# Interface edits in a minibinder against a Rubritalea SH3 domain

The starting design was a 65-residue minibinder directed at a variant SH3 domain-containing protein from Rubritalea.

Target: MQYEATSDYEVIDRNPLAIKAGDTVKVGRRDEGWDGWVWVSTEDGRGSYVPEELLAEKHAEMGSDVAVTGEFTAKDLSIIKGEVVDCLKEVKGWLWCRNGSGVEGWLPAYLMRAL

Starting design: MSFMEYLKEVAARLKGPGVIYKNPKYQIDLLSNDGKVRQISEKEYEELKEKYPEYVEENEKLLKQ

In silico complex, binder last:
Amino acid sequence: MQYEATSDYEVIDRNPLAIKAGDTVKVGRRDEGWDGWVWVSTEDGRGSYVPEELLAEKHAEMGSDVAVTGEFTAKDLSIIKGEVVDCLKEVKGWLWCRNGSGVEGWLPAYLMRAL
Amino acid sequence: MSFMEYLKEVAARLKGPGVIYKNPKYQIDLLSNDGKVRQISEKEYEELKEKYPEYVEENEKLLKQ
Repeated sequence: MQYEATSDYEVIDRNPLAIKAGDTVKVGRRDEGWDGWVWVSTEDGRGSYVPEELLAEKHAEMGSDVAVTGEFTAKDLSIIKGEVVDCLKEVKGWLWCRNGSGVEGWLPAYLMRAL
Repeated sequence: MSFMEYLKEVAARLKGPGVIYKNPKYQIDLLSNDGKVRQISEKEYEELKEKYPEYVEENEKLLKQ
């Protein structure tokens, strides 16, 4: 499904978190606001909010080490206003998209318009 | 009112570069007054809080947190 960017989105993270089933992550704070996301970090110091269902114990306390049950990458996609991309899936208000150069990553749905 | 329209209204009430907000993945973003959005690191946000505390405080207040 094609989407068009309604705004520029500039990504700054050059080494985003990537995790897979069987990895262990440290659970961080659970912020207010957007339900269903939890901060995690890996031993190499990278961190991201991830969908809480990726954790073997999604209500684990801050500071706990928890096993990961699936694959996830925090890679976001930079885009300019008017650029058209293919949306491959949506998770909790984020679109996993592929641009014209074949680069994939997350975009927030509120910056995008379905074509 | 869409989320982007809301953010633009908040940005218009601030005396600064735009509105700083947490997106659905709790990443800190800046919607600049020119309509562009960019990610902001936690380090950059902490620096803004130290250098421009009144701006950051009003920004957070207007977002009704």

The binder's third strand paired, backbone to backbone, with target Asp8 and Glu10. Its first helix lay against target Tyr110 and Leu111, while the turn between its first two strands reached target Trp34, Trp37, Tyr49, Trp94 and Asp76.

Structures and outcomes were computed rather than measured, with each change judged by how the predicted complex scored. Each mutant was compared with its parent, the best design up to that point. Residues belong to the binder unless assigned to the target.

## The turn and its flanking strands

The first mutant was Lys22→Phe + Lys25→Arg + Ile40→Val. Lys25 had rested on target Trp37 and Trp94 and formed a salt bridge with target Asp76; Lys22 and Ile40 only grazed target Trp34 and Ile12, respectively. The mutant scored level with the parent, which was retained. Arg25 kept the lysine's contacts and added a hydrogen bond to the backbone of target Ala74, suggesting that either cation suited this site.

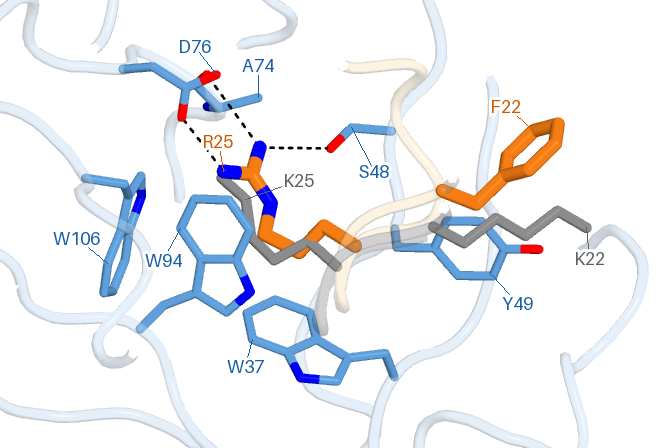
Lys25→Arg + Lys22→Phe (old side chains gray, new ones orange) with target Trp37, Asp76 and Trp94 (blue). Here and below, any dashes link polar atoms that lie close in one sampled model; the discussion ignores those that don't recur across predictions.

In Asn23→Asp + Lys25→Arg + Tyr26→Gly, the same arginine edit accompanied replacement of Asn23, which touched target Trp94 and Tyr110, and Tyr26, which touched target Gly33 and Tyr49. This scored below the parent. Asp23 retained only target Trp94, Gly26 scarcely reached target Tyr49, and Pro24 lost target Trp94, so reduced packing was a likely cause.

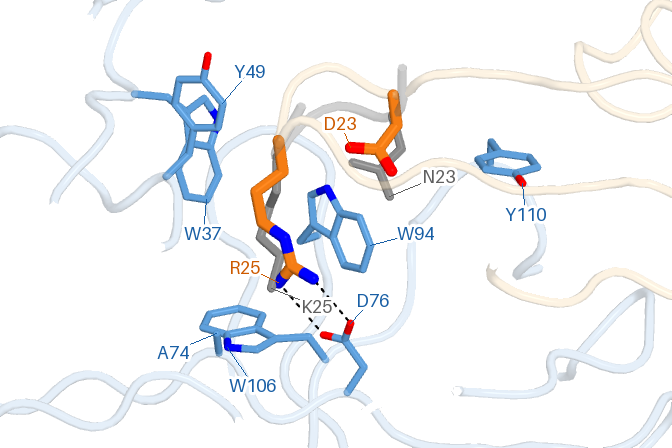
Lys25→Arg + Asn23→Asp with target Asp76, Trp94 and Tyr110.

Lys25→Asn + Arg38→Gln + Ile40→Val changed the salt-bridging lysine, an arginine lying against target Glu10, and the peripheral Ile40. It scored far below the parent and could not be placed reliably. Losing the charge facing target Asp76 may have contributed.

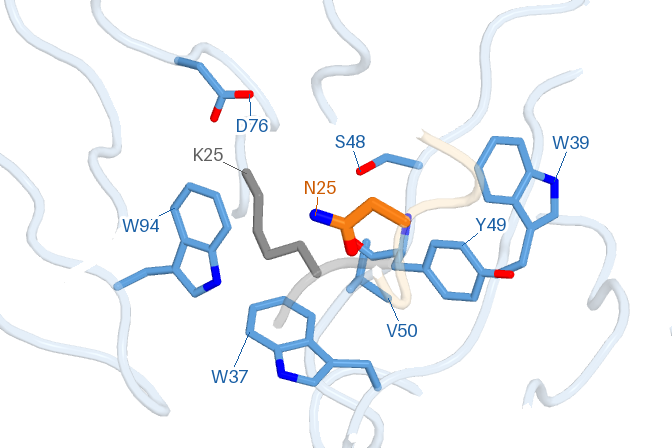
Lys25→Asn, overlaid on the parent's pose, with target Trp37, Asp76 and Trp94.

Met4→Gln + Lys25→Glu + Asp29→Glu altered that lysine along with Met4, which contacted target Tyr110 and Leu111, and Asp29, which hydrogen-bonded to target Tyr9. The score fell far below the parent's. No dependable pose emerged, but Glu25 would be expected to repel target Asp76.

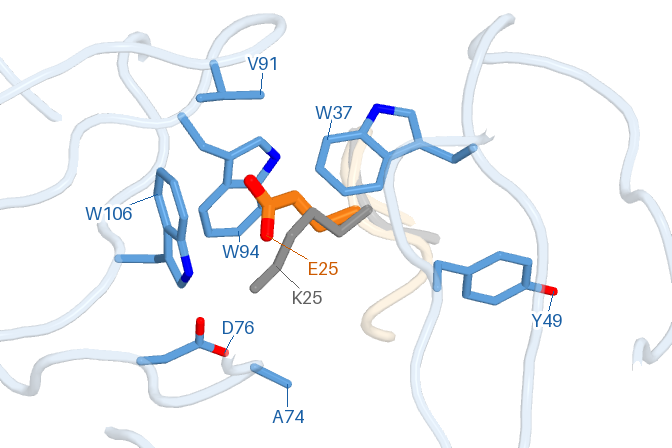
Lys25→Glu, overlaid on the parent's pose, with target Trp37, Asp76 and Trp94.

## The paired strand and the aromatic surface

Next came Asp29→Glu + Val37→Ala + Glu42→Gly. Asp29 and Val37 both touched target Tyr9, with Val37 also meeting target Leu111 and pairing with the target backbone; Glu42 had no stable contact. The mutant scored far below the parent. Its placement was uncertain, although a longer acid and a smaller hydrophobic group might both fit poorly around target Tyr9.

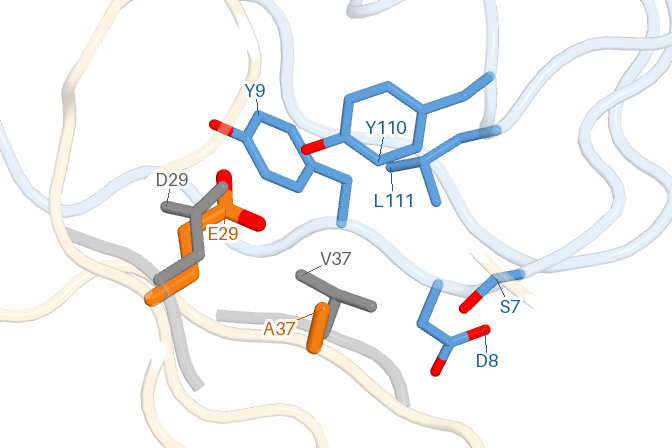
Val37→Ala + Asp29→Glu, overlaid on the parent's pose, with target Tyr9 and Leu111.

Lys22→Asn + Pro24→Leu + Tyr26→Arg replaced a marginal lysine, a proline nestled against target Trp34, Trp94 and Tyr110, and the ring beside target Tyr49. Scoring far below the parent, it gave no trustworthy complex. Proline's rigidity may have helped shape the turn, though its role was not isolated.

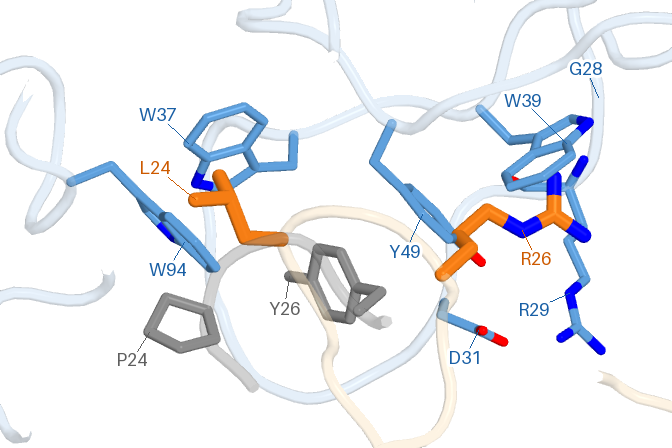
Pro24→Leu + Tyr26→Arg, overlaid on the parent's pose, with target Trp37, Tyr49 and Trp94.

Tyr26→Val + Lys36→Phe + Arg38→Pro changed residues touching target Tyr49, Asp8 and Glu10, respectively. The result lay far below the parent, with the pose unresolved. Proline lacks a backbone NH and may have distorted the third strand.

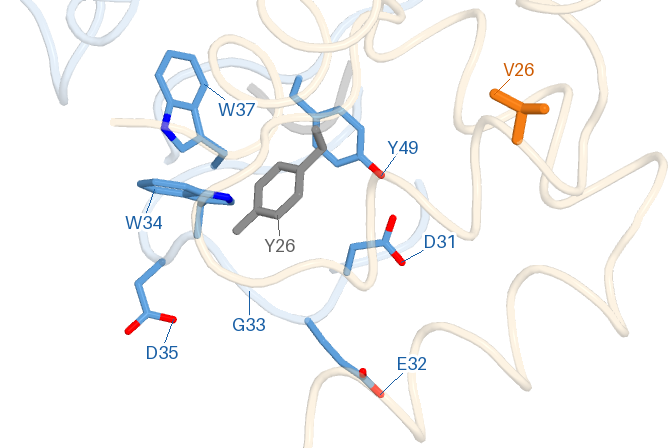
Tyr26→Val, overlaid on the parent's pose, with target Asp31, Trp34 and Tyr49.

Asn23→Gln + Gln39→Arg + Glu42→Ile involved the asparagine beside target Trp94, the noncontacting Glu42, and Gln39, which hydrogen-bonded to target Tyr9, Asp76 and the backbones of target Glu10 and Ile12. It scored far below the parent. No reliable arrangement was predicted; arginine perhaps could not reproduce the donor and acceptor pattern of the glutamine amide.

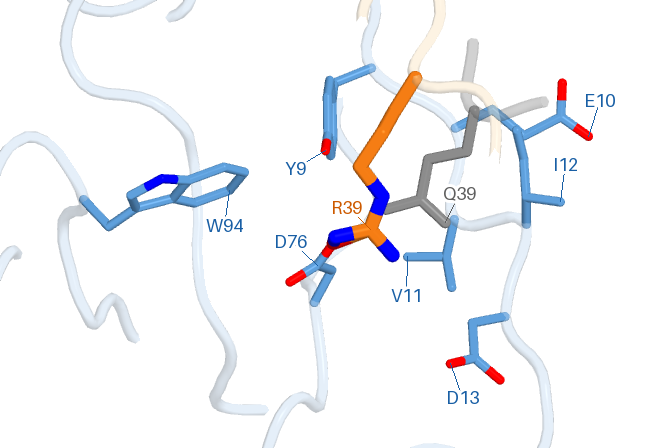
Gln39→Arg with target Tyr9, Ile12 and Asp76.

In Lys36→Ala + Val37→Ile + Ser41→Asn, the original lysine touched target Asp8, the valine met target Tyr9 and Leu111, and the serine brushed target Ile12. This mutant came in below the parent. Strand pairing persisted and Asn41 settled against target Ile12, so the contacts did not explain the decline.

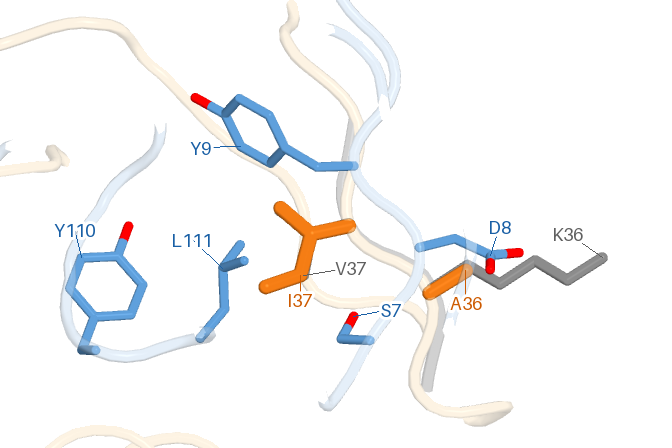
Val37→Ile + Lys36→Ala with target Asp8, Tyr9 and Leu111.

Met4→Leu + Lys25→Arg + Tyr26→Val edited the helix contact with target Tyr110 and Leu111, the salt bridge to target Asp76, and the ring against target Gly33 and Tyr49. It scored above the parent, and all three edits were carried forward. Leu4 retained only target Leu111, Arg25 preserved the salt bridge, and Val26 touched target Asp31, Trp34, Trp37 and Tyr49. This broader packing may have helped, but no edit was isolated, and Val26 had not rescued the earlier mutant containing Phe36 and Pro38.

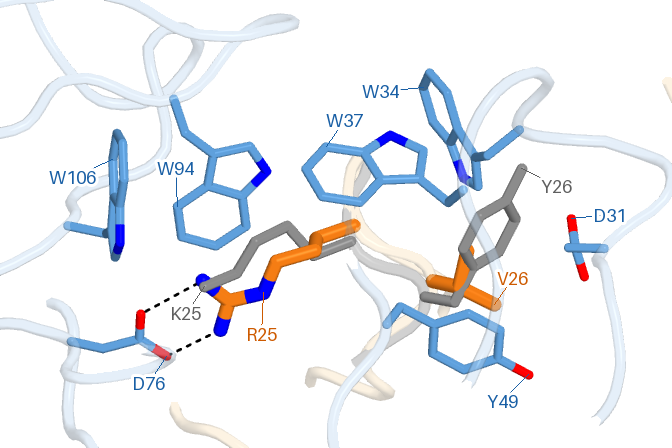
Lys25→Arg + Tyr26→Val with target Trp34, Trp37, Tyr49 and Asp76.

From the new parent, Arg25→Lys + Val26→Gly + Tyr55→Ser changed the two turn residues lying on target Trp37 and a tyrosine without steady target contact. The score dropped far below the parent's. Lys25 kept the salt bridge, whereas Gly26 only skimmed target Tyr49. Lost packing or a looser fold plausibly outweighed a new hydrogen bond from Gln27 to target Asp76.

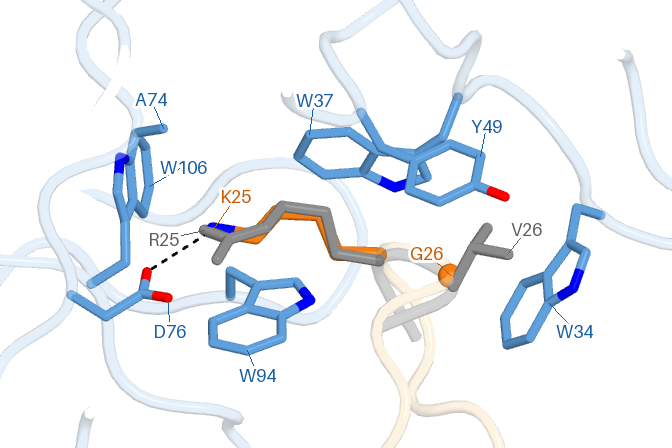
Arg25→Lys + Val26→Gly with target Trp37, Tyr49 and Asp76.

Arg25→Tyr + Val37→Asp + Gln39→Tyr replaced two partners of target Asp76 and the valine against target Tyr9 and Leu111. It scored far below the parent and lacked a credible pose. Losing the polar network and placing a charge on a hydrophobic patch were both plausible penalties.

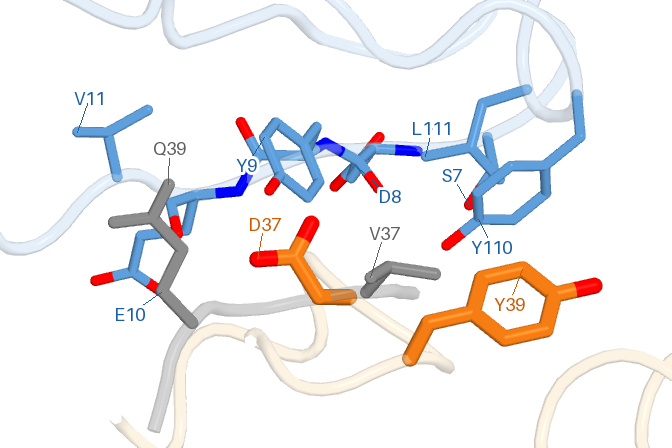
Gln39→Tyr + Val37→Asp, overlaid on the parent's pose, with target Tyr9, Glu10 and Leu111.

Lys22→Trp + Val26→Gly + Val37→Ile followed. In this parent, Lys22 formed a salt bridge with target Asp31 and a backbone hydrogen bond to target Trp34, while the valines touched target Tyr49 and Tyr9, respectively. The mutant scored below the parent. Ile37 kept the valine's contacts, but Trp22 and Gly26 hardly reached the target, which probably loosened the turn's fit.

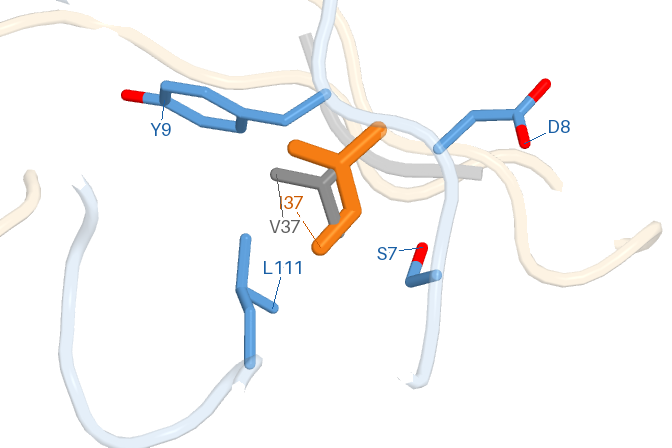
Val37→Ile with target Tyr9 and Leu111.

## Around target Tyr9 and Tyr110

Phe3→Ile + Arg25→Ser + Asp29→Ile exchanged a ring lying on target Trp34 and Tyr110 and polar partners of target Asp76 and Tyr9. It finished far below the parent, without a dependable placement. Neither the salt bridge nor the Asp29 hydrogen bond would be expected to survive.

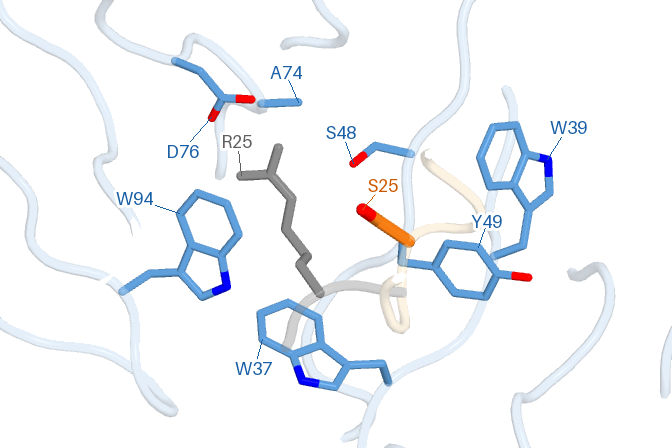
Arg25→Ser, overlaid on the parent's pose, with target Trp37, Asp76 and Trp94.

Phe3→Tyr + Lys36→Tyr + Val37→Thr introduced hydroxyls at positions touching target Tyr110, Asp8 and Tyr9, respectively. This scored far below the parent. The old contacts remained, with new hydrogen bonds from Tyr36 to target Glu10 and Thr37 to target Ser7. The contacts thus offered no explanation, although burying hydroxyls can be costly.

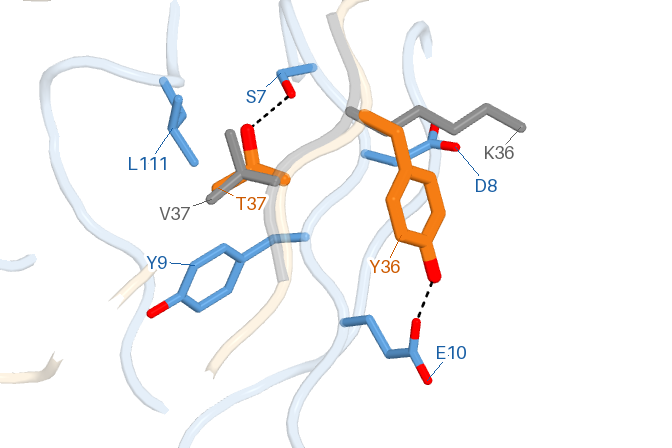
Val37→Thr + Lys36→Tyr with target Ser7, Tyr9 and Glu10.

In Pro24→Ile + Gly35→Asn + Ile40→Val, the proline had lain against target Trp34 and Tyr110, the glycine backbone had hydrogen-bonded to target Ser7, and the isoleucine had grazed target Ile12. The score was far below the parent's, and the pose uncertain. Proline and glycine may have supported backbone shapes that their replacements disfavored.

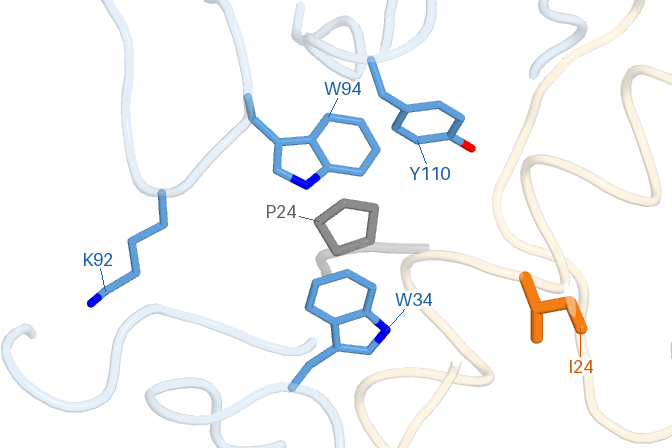
Pro24→Ile, overlaid on the parent's pose, with target Trp34, Trp94 and Tyr110.

Asn23→Ile + Arg25→Lys + Val37→Arg changed an asparagine contacting target Tyr9, Trp34 and Trp94, the cation at target Asp76, and the valine beside target Leu111. It scored far below the parent. No convincing complex formed in the prediction, possibly because a long, charged arginine did not suit the valine's hydrophobic site.

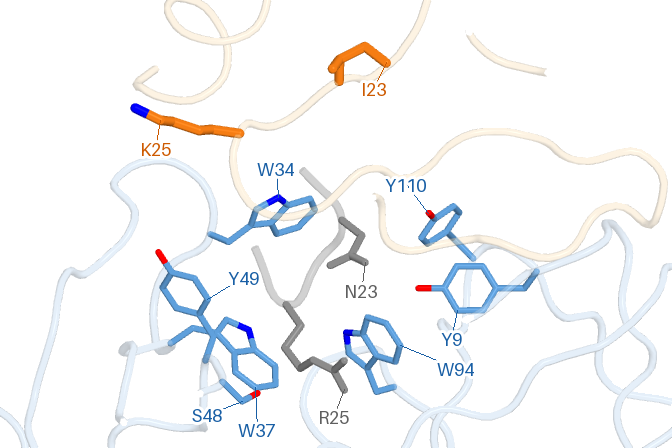
Arg25→Lys + Asn23→Ile, overlaid on the parent's pose, with target Trp37, Trp94 and Tyr110.

Tyr21→Phe + Asp29→Phe + Gly35→Pro replaced residues hydrogen-bonded to target Tyr110, Tyr9 and Ser7, respectively. The mutant landed far below the parent and could not be positioned with confidence. Phenylalanine cannot supply those side-chain bonds, and proline may have strained the backbone.

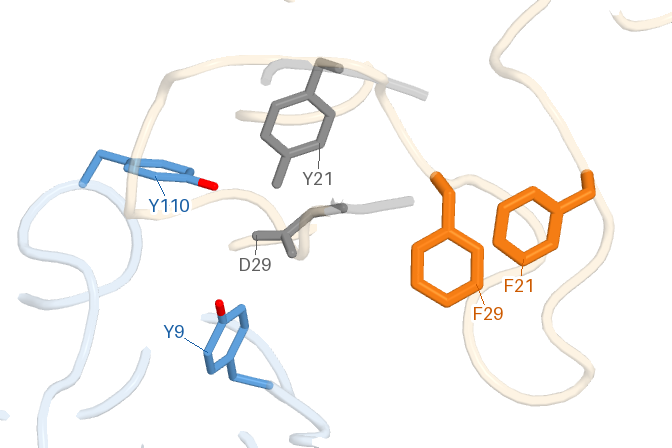
Asp29→Phe + Tyr21→Phe, overlaid on the parent's pose, with target Tyr9 and Tyr110.

Asn23→Ile + Val26→Met + Ser41→Pro altered the asparagine hydrogen-bonded to target Tyr9 and Trp34, the valine among the target's aromatic rings, and the serine near target Ile12. It scored above the parent, and its edits were kept. Ile23 lay against target Trp94, Pro108 and Tyr110; Met26 touched target Asp31 and Tyr49; and Pro41 met target Ile12. The backbones of Arg25 and Met26 hydrogen-bonded to target Asp31, which lost its salt bridge with Lys22. Better hydrophobic packing was a likely contributor, though no single edit could be credited.

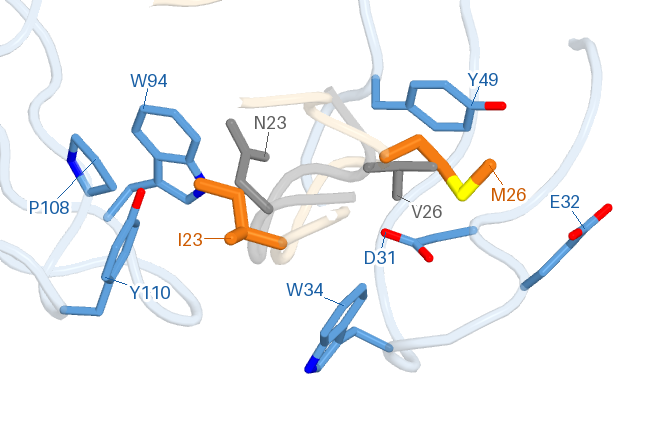
Val26→Met + Asn23→Ile with target Asp31, Tyr49, Trp94, Pro108 and Tyr110.

## The whole interface

This last mutant was the best overall, scoring far above the start with a confidently predicted interface. It carried Met4→Leu + Asn23→Ile + Lys25→Arg + Tyr26→Met + Ser41→Pro.

Final design: MSFLEYLKEVAARLKGPGVIYKIPRMQIDLLSNDGKVRQIPEKEYEELKEKYPEYVEENEKLLKQ

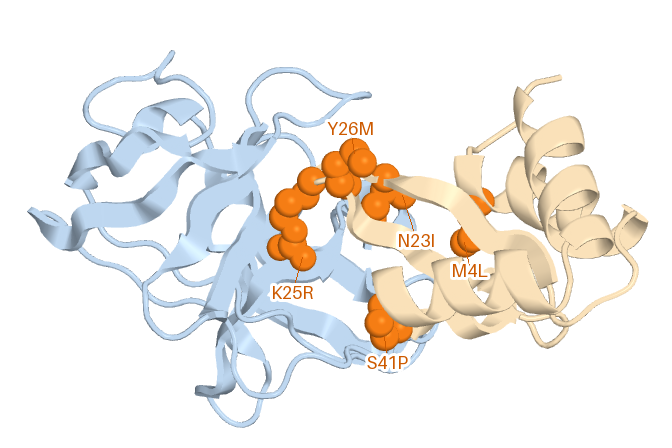
The final complex, with the target pale blue, the binder pale orange and side chains that differ from the start as orange spheres.

The predictions favored a strand paired with target Asp8 and Glu10, bearing a compact hydrophobic Val37 and a hydrogen-bonding Gln39. At the aromatic surface, they favored hydrophobic Ile23, rigid Pro24, arginine or lysine at position 25 to reach target Asp76, and valine or methionine at 26. Tyr21 and Asp29 supplied hydrogen bonds to target Tyr110 and Tyr9, while Phe3, Leu4 and Pro41 covered target Tyr110, Leu111 and Ile12.

The predictions disfavored mutants that removed the positive charge at 25, put glycine at 26 or proline within the paired strand, or replaced Pro24, Asp29, Gly35, Val37 or Gln39. Because every mutant combined three edits, these preferences for individual positions remained inferences.